# Side-chain changes in a minibinder against PilT

The target was the twitching motility protein PilT from Magnetobacterium.

Target sequence: MNKYLLDTNILGYIEMRDAPNHKNIEKRLAGLNDEDEIYVSILAIYEMYYGASRCTPENRSKMLSMIESIKKRFIILPLQEEGAEVYGRLKTIYEEKIGISKKEITKHNIDFILAASAITAKAILVSNDALFENIQRIYPKLKLENWVKVIGSFAK

Starting binder sequence: SDEKLKKLLKELEKLYEKNLSKLKSMMDKGATAKEVRKFVSKSRKELIKFVKEKSGGNEKIFDGLADEAAKYVFMLKMLMLAYIRENQ

Predicted starting complex, target first:
């Protein structure tokens, strides 16, 4: 039994049938084990509401509907206190190994919180963002899947 | 071969509709999260079996049926997840 934590982009592909990556994600979800759990981070909800507030009135209405659909289907994973130590460790190790400036790494604070949340929950982070591949390279305990690049298998 | 795929897709749709109807009936009668999850699991396995058996080793027929079955399983899972979140 695996736990999956979906990032914001993956959620968009789930909800938008016309998205070019929807079919691949559809197949992956359909093929998951029956006992597997799917979570959405509270951070993704925050990001989606910010996105909605920036939209035109028509697009805002569509975005709000999508957010409600997500909230009705998926367990929203809150941030856990235990994740704070992991977050600090991830950022420090990343600074040391990659040599990124403090100003530049701060642009990714939400992403590091998300990675820490996945590690703490013992969940597989589902994302197509290259940043998480870099984090996994320097911190292999991060479990990561890219459902956009992996051709989903069903009925195999 | 296109004619055979079209016929099988109609059969697959009827199988999906039967399972969807039964799932909705279970939900209306207050089925538990465990019961709903078990039914959707059984439905997924049934749809996979249909794809494998009816394709008969034909790759084009397999691909067509698998794509459609994945859509149906996805739709059943989305309904299940909403039910579980709301009621359990």
């Amino acid at each position: 039994m695996n736990k999956y934590l979906l990032d914001t982009n993956i959620l968009g592909y789930i909800e938008m049938r016309d998205a070019p990556n929807h079919k691949n994600i559809e197949k992956r979800l359909a093929g998951l084990n029956d006992e597997d759990e799917i979570y959405v981070s509270i951070l993704a909800i925050y990001e989606m509401y910010y996105g909605a507030s920036r939209c035109t009135p028509e697009n805002r209405s569509k975005m709000l509907s999508m957010i409600e659909s997500i909230k009705k289907r998926f367990i929203i994973l809150p941030l856990q206190e235990e994740g704070a130590e992991v977050y600090g460790r991830l950022k420090t190790i990343y600074e040391e190994k990659i040599g990124i400036s403090k100003k530049e790494i701060t642009k990714h604070n939400i992403d590091f919180i998300l990675a820490a949340s996945a590690i703490t929950a013992k969940a597989i982070l589902v994302s197509n963002d290259a940043l998480f591949e870099n984090i996994q390279r320097i911190y292999p305990k991060l479990k990561l899947e890219n459902w956009v690049k992996v051709i989903g298998s069903f009925a195999k | 071969s296109d004619e055979k795929l079209k016929k099988l897709l109609k059969e697959l749709e009827k199988l999906y509709e039967k399972n969807l109807s039964k799932l909705k009936s279970m939900m209306d009668k207050g089925a538990t999260a465990k019961e709903v999850r078990k039914f959707v699991s059984k439905s997924r396995k049934e749809l996979i079996k249909f794809v494998k058996e009816k394709s008969g080793g034909n790759e084009k027929i397999f691909d067509g049926l698998a794509d459609e079955a994945a859509k149906y399983v996805f739709m059943l899972k989305m309904l299940m997840l909403a039910y579980i979140r709301e009621n359990q």

All structures and effects on binding described here were computed rather than measured.

## p.Arg37Lys + p.Ser41Asp + p.Ala70Leu + p.Arg85Asn

This mutant was predicted to destabilize the complex severely, and could not be placed reliably on the target. In the parent, the best design so far, binder Arg37 and Ser41 on helix 2 hydrogen-bonded to target Asp34, while binder Arg85 on helix 3 bonded to the target backbone. Aspartate at 41 may have introduced charge repulsion, though no change was isolated.

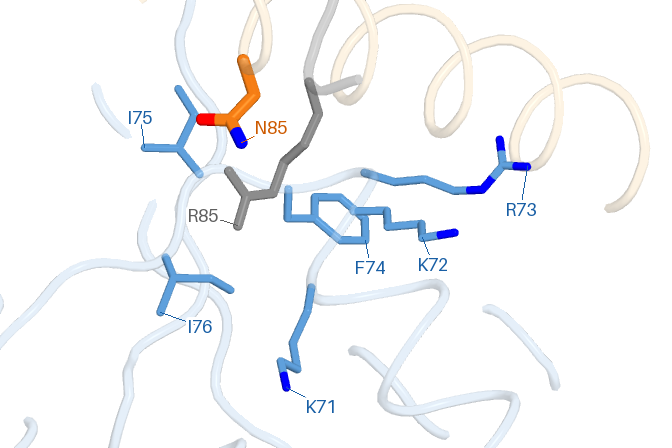
Binder p.Arg85Asn near target Lys71 to Ile76, with the old side chain gray, the new one orange and target residues blue. Only one of the repeated predictions is pictured each time, with dashes for its possible hydrogen bonds; some don't hold up in repeat predictions, and the text doesn't count them.

## p.Phe62Ile + p.Ala70Val + p.Phe74Val + p.Leu81Gln

Together, these helix 3 changes were predicted to destabilize the complex greatly. Binder Phe74 had nestled against target Ile14, His22, Glu26 and Leu29, whereas the smaller valine reached only target Ala30. Binder Ile62 and Gln81 also lacked their predecessors' steady contacts, suggesting a cost from lost packing.

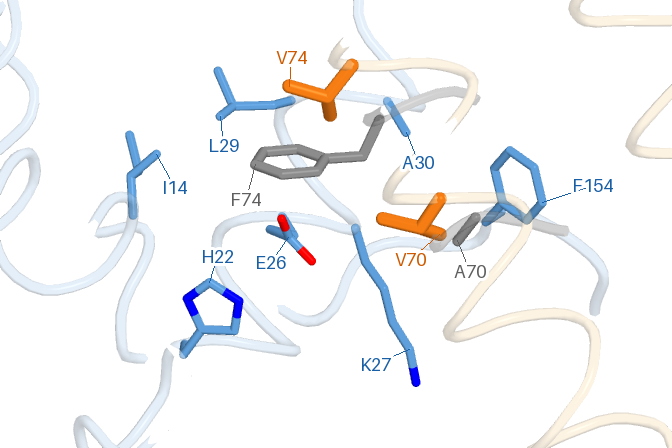
Binder p.Ala70Val + p.Phe74Val near target Ile14, His22, Glu26, Ala30 and Phe154.

## p.Phe62Lys + p.Ala66Met + p.Val73Thr + p.Ala82Met

Predicted stability hardly moved with these changes, so the parent was kept. Binder Thr73, similar in shape to valine, still lay against target Ala30 and Phe154. Binder Met66 added packing with target Phe154 and Ala155, perhaps offsetting the lost contact at binder position 62 and two lost polar links to target Asp34.

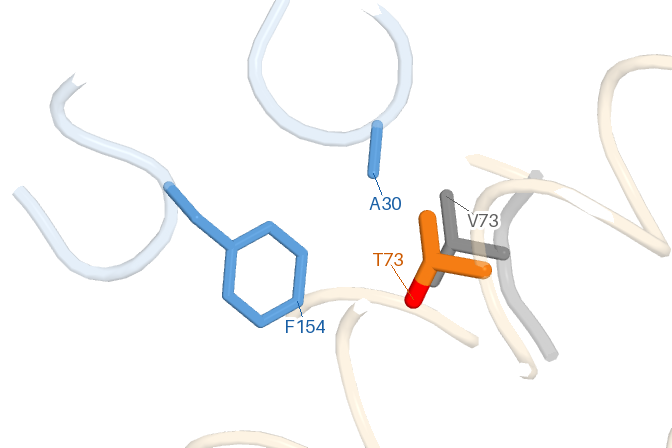
Binder p.Val73Thr beside target Ala30 and Phe154.

## p.Ala70Ile + p.Ala82Met

This pair was predicted to destabilize the complex. Binder Ile70 kept alanine's contacts with target Lys27 and Phe154 and added target Glu26, but the salt bridge from binder Asp67 to target Lys27 disappeared. Because binder position 82 still only grazed the target, crowding by the branched isoleucine seemed the likelier cause.

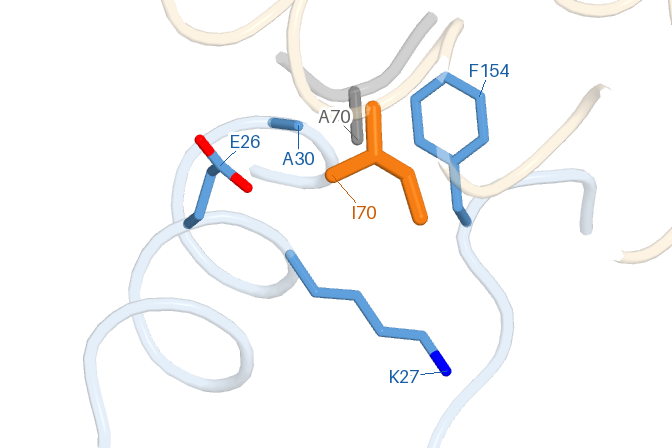
Binder p.Ala70Ile among target Glu26, Lys27, Ala30 and Phe154.

## p.Arg37Met + p.Arg44His + p.Val73Leu + p.Phe74Glu

Strong destabilization was predicted for this mutant, whose binding geometry was uncertain. It removed both helix 2 arginines that had engaged target Asp34, including the salt-bridging Arg44. It also put a carboxylate where binder Phe74 had covered nonpolar target side chains, a potentially costly place to bury charge.

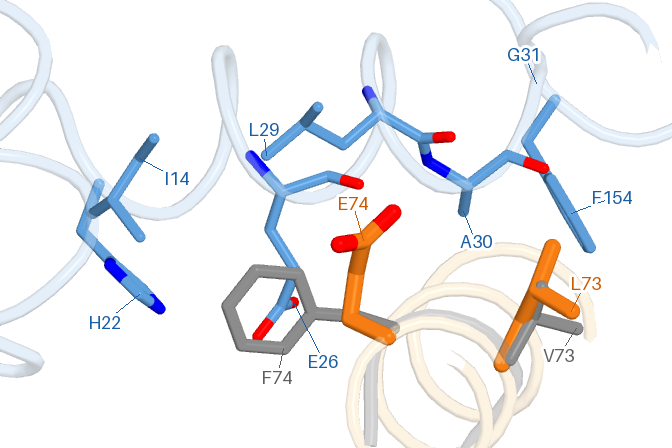
Binder p.Phe74Glu + p.Val73Leu, overlaid on the parent's pose near target Ile14, Leu29, Ala30 and Phe154.

## p.Ala66Leu + p.Arg85Leu

The two leucines were predicted to destabilize the complex markedly, and no dependable arrangement emerged. Leucine could not reproduce the side-chain hydrogen bonds available to binder Arg85, which had engaged the backbone of target Lys71 and Phe74. Added bulk at binder position 66 was a less obvious suspect, since an earlier mutant had accommodated methionine there.

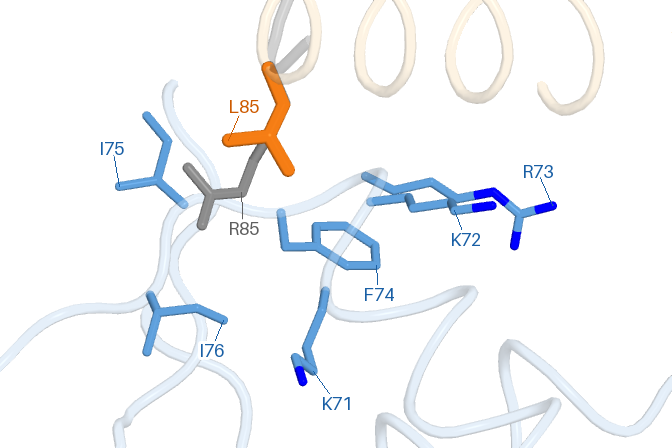
Binder p.Arg85Leu, overlaid on the parent's pose beside target Lys71 to Ile76.

## p.Ala66Asn

This helix 3 change was predicted to stabilize the complex and was carried forward. Alanine had scarcely reached target Phe154; asparagine rested against it and hydrogen-bonded to the backbone of target Ala155. An amide suits exposed loop backbone, and these gains apparently outweighed the lost bond from binder Arg37 to target Asp34.

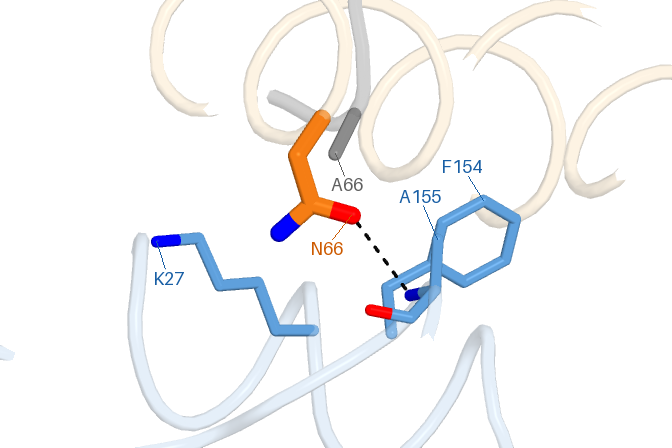
Binder p.Ala66Asn near target Lys27, Phe154 and Ala155.

## p.Arg85His

Histidine at 85 left predicted stability about level with the Asn66 parent, which was retained. Of arginine's backbone bonds to target Lys71 and Phe74, it kept the latter, and its ring lay against target Lys72 and Ile75. A shorter hydrogen-bonding side chain seemed sufficient here.

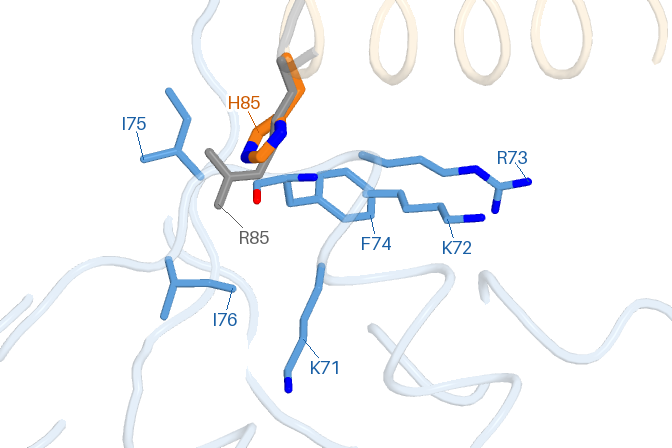
Binder p.Arg85His alongside target Lys71 to Ile76.

## p.Phe62Leu + p.Asn66His + p.Ala69Val + p.Phe74Asn

These changes were predicted to destabilize the complex greatly, leaving no trustworthy model of the contacts. In the parent, binder positions 62, 66 and 69 had gathered around target Phe154 and Ala155. Reshaping that patch while removing the ring of binder Phe74 may have disturbed two anchoring regions at once.

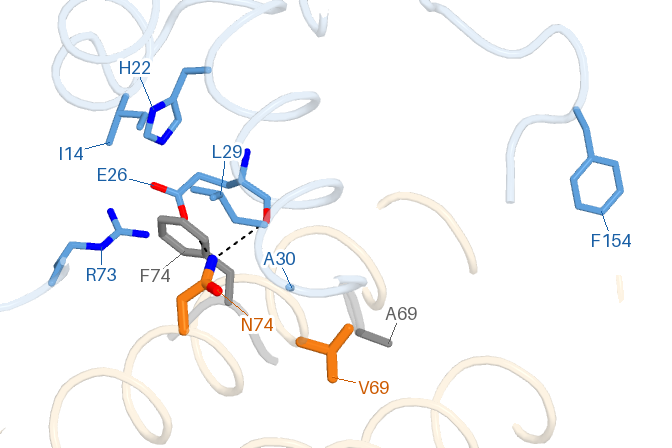
Binder p.Phe74Asn + p.Ala69Val near target Ile14, His22, Leu29 and Phe154.

## p.Ser41Lys + p.Lys71Tyr + p.Val73Ala + p.Phe74Thr

A large destabilization was predicted, and this mutant's placement remained unresolved. Binder Lys71, Val73 and Phe74 had together covered target Glu26, Leu29 and Ala30 along one helix. Shrinking two of those binder side chains plausibly left gaps, although the other changes could also have contributed.

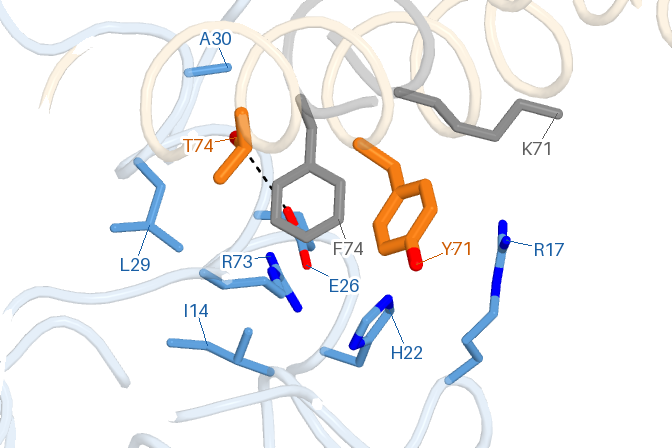
Binder p.Phe74Thr + p.Lys71Tyr near target Arg17, His22, Glu26 and Leu29.

## p.Ala70Met + p.Met78Ala

This exchange was predicted to destabilize the complex severely, with no reliable bound structure. Methionine may have been too large for the space beside target Lys27 and Phe154. Conversely, alanine at binder position 78 was probably too short to preserve packing against target Arg73 and Phe74.

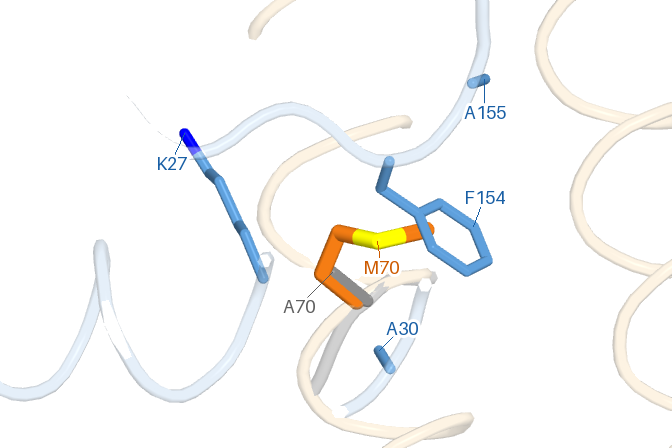
Binder p.Ala70Met, overlaid on the parent's pose near target Lys27 and Phe154.

## p.Ser41Asn + p.Val73Leu + p.Leu81Met + p.Arg85Phe

The combination was predicted to destabilize the complex strongly and could not be positioned with confidence. Phenylalanine lacked the donors with which binder Arg85 had held the target backbone. The other changes were chemically milder, but altered residues touching target Asp34, Ala30 and Arg73, so the cause remained unclear.

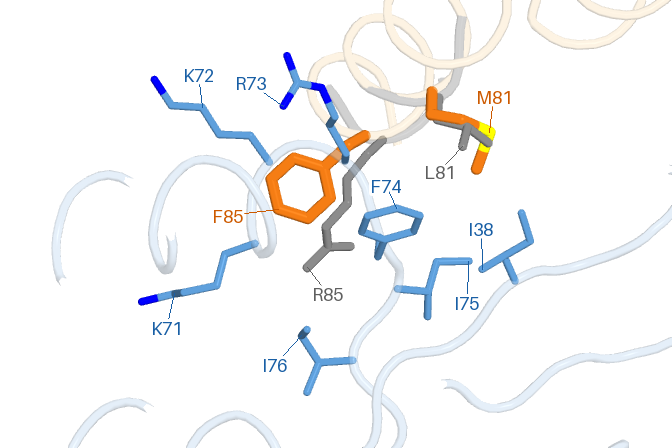
Binder p.Arg85Phe + p.Leu81Met, overlaid on the parent's pose near target Ile38 and Lys71 to Ile76.

## p.Phe62Leu + p.Phe74Asn + p.Ala82Lys + p.Arg85Trp

This mutant was predicted neither to stabilize nor to destabilize the complex appreciably, and was not adopted. Binder Asn74 gave up the ring's contacts with target Ile14 and His22 but hydrogen-bonded to the backbone of target Glu26 and Ala30. Binder Lys82 took over the backbone bonds of Arg85, while Trp85 leaned on target Tyr39 and Ile75. New interactions apparently compensated for those lost.

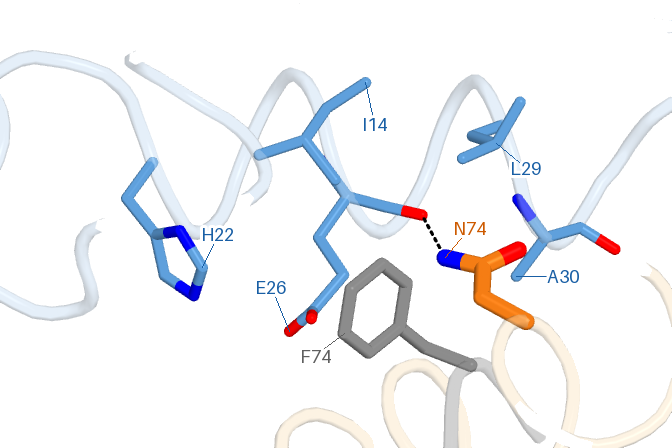
Binder p.Phe74Asn facing target Ile14, His22, Glu26, Leu29 and Ala30.

## p.Phe62Leu + p.Met75Glu

This helix 3 pair was predicted to stabilize the complex, and both changes joined Asn66 in the parent. Binder Met75 had made no lasting target contact, whereas glutamate formed a salt bridge with target Arg17. Binder position 62 shifted its packing from target Ala155 to Lys156, which also gained a salt bridge with binder Asp63. Better charge pairing was a plausible explanation, though neither change was tested alone.

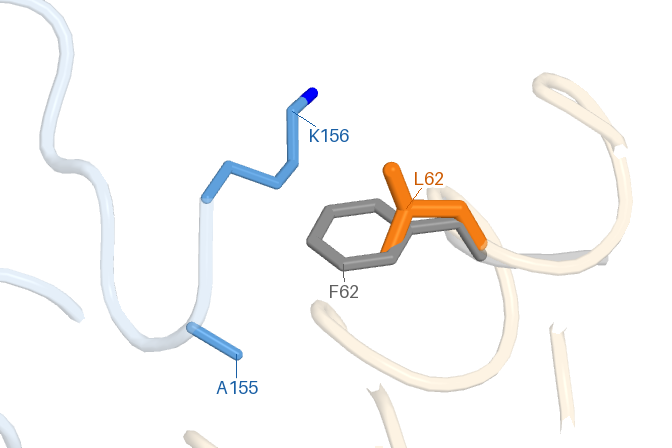
Binder p.Phe62Leu beside target Ala155 and Lys156.

## p.Glu3Lys

Reversing this charge had essentially no predicted effect on the complex, and the parent stood. Binder position 3 lay on helix 1, where neither glutamate nor lysine steadily contacted the target.

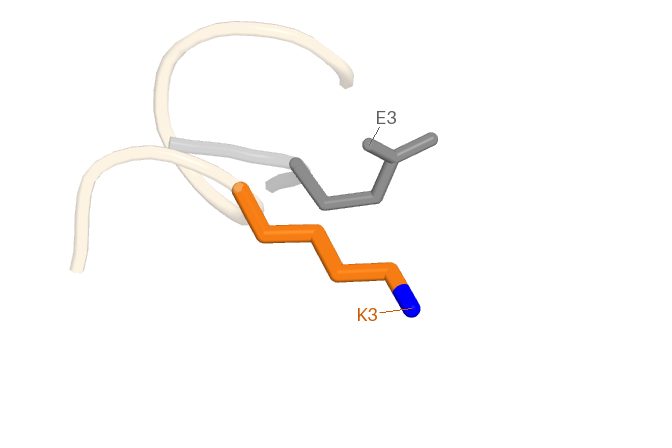
Binder p.Glu3Lys, with no target residue close enough to draw.

## p.Arg85Gln

With glutamine at 85, predicted stability was about the same, so arginine stayed. The amide preserved both backbone bonds to target Lys71 and Phe74, despite reduced packing. As with histidine, this suggested that hydrogen bonding mattered more here than positive charge.

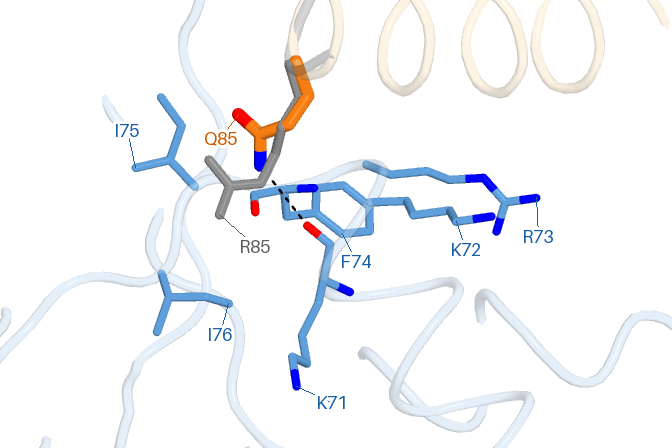
Binder p.Arg85Gln alongside target Lys71 to Ile76.

## p.Asp63Gly + p.Arg85Ser

These changes were predicted to destabilize the complex. Glycine removed the salt bridge from binder Asp63 to target Lys156, and may also have loosened helix 3. Binder Ser85 bonded to the backbone of target Lys72 in place of target Lys71 and Phe74. Either change could have accounted for the decline.

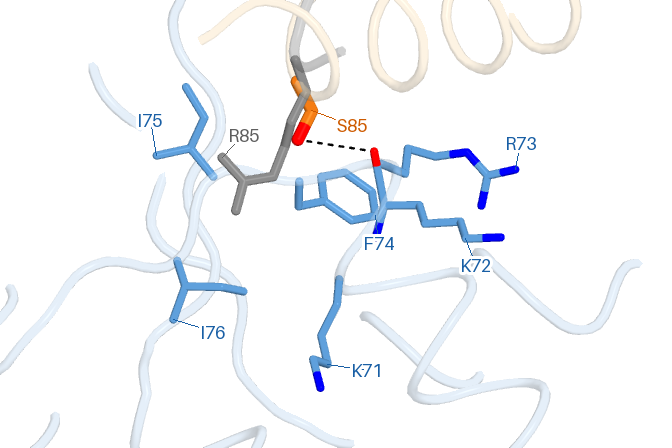
Binder p.Arg85Ser near target Lys71 to Ile76.

## p.Glu35Gln + p.Ser41Gly + p.Leu81Phe + p.Ala82Glu

Together, these changes were predicted to stabilize the complex, and all were kept. Binder Phe81 retained leucine's contacts with target Arg73 and Phe74 and also reached Ile38 on a target strand, plausibly burying more nonpolar surface. Binder Gly41 lost serine's bond to target Asp34, while nearby binder Arg44 gained one to the backbone of target Leu32. Binder positions 35 and 82 made little or no contact before or after. No single change could be credited.

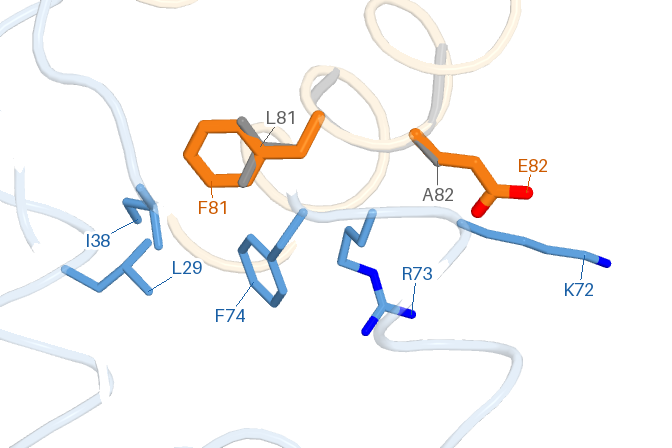
Binder p.Leu81Phe + p.Ala82Glu near target Ile38, Lys72, Arg73 and Phe74.

## The resulting design

The best design carried p.Glu35Gln + p.Ser41Gly + p.Phe62Leu + p.Ala66Asn + p.Met75Glu + p.Leu81Phe + p.Ala82Glu. These changes were predicted to stabilize the complex greatly relative to the start, with a confidently modelled interface.

Final binder sequence: SDEKLKKLLKELEKLYEKNLSKLKSMMDKGATAKQVRKFVGKSRKELIKFVKEKSGGNEKILDGLNDEAAKYVFELKMLMFEYIRENQ

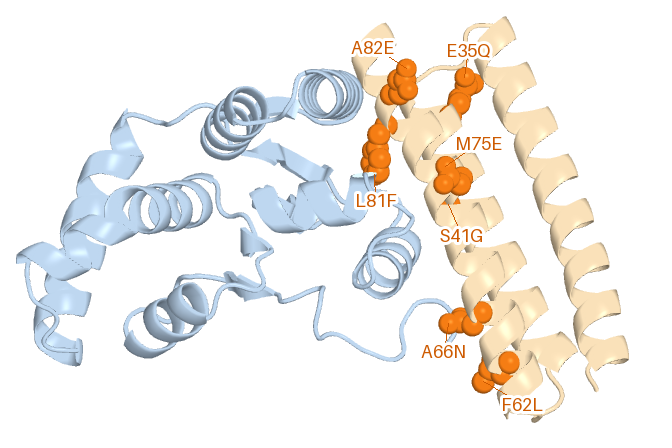
The whole final complex, with the target pale blue, the binder pale orange and changed side chains as orange spheres.

## What the predictions favored

Binder helix 3 carried most of the interface. The predictions favored large nonpolar side chains at its positions 74, 78 and 81, against the target surface around Leu29 and Arg73. Around target Phe154, they favored small binder residues at 69 and 70 and a backbone-bonding amide at 66, supported by Ile48 and Val73.

Charged partners surrounded this packing: binder Arg44, Asp63, Asp67 and Glu75 paired with target Asp34, Lys156, Lys27 and Arg17, respectively. Binder Lys77, never varied, bonded to the target backbone, as did position 85, where arginine, glutamine and histidine served about equally.

The predictions argued against enlarging binder Ala70, or giving up the ring at 74 or the backbone bonds at 85 without compensating contacts, although these cautions all came from mutants with several changes.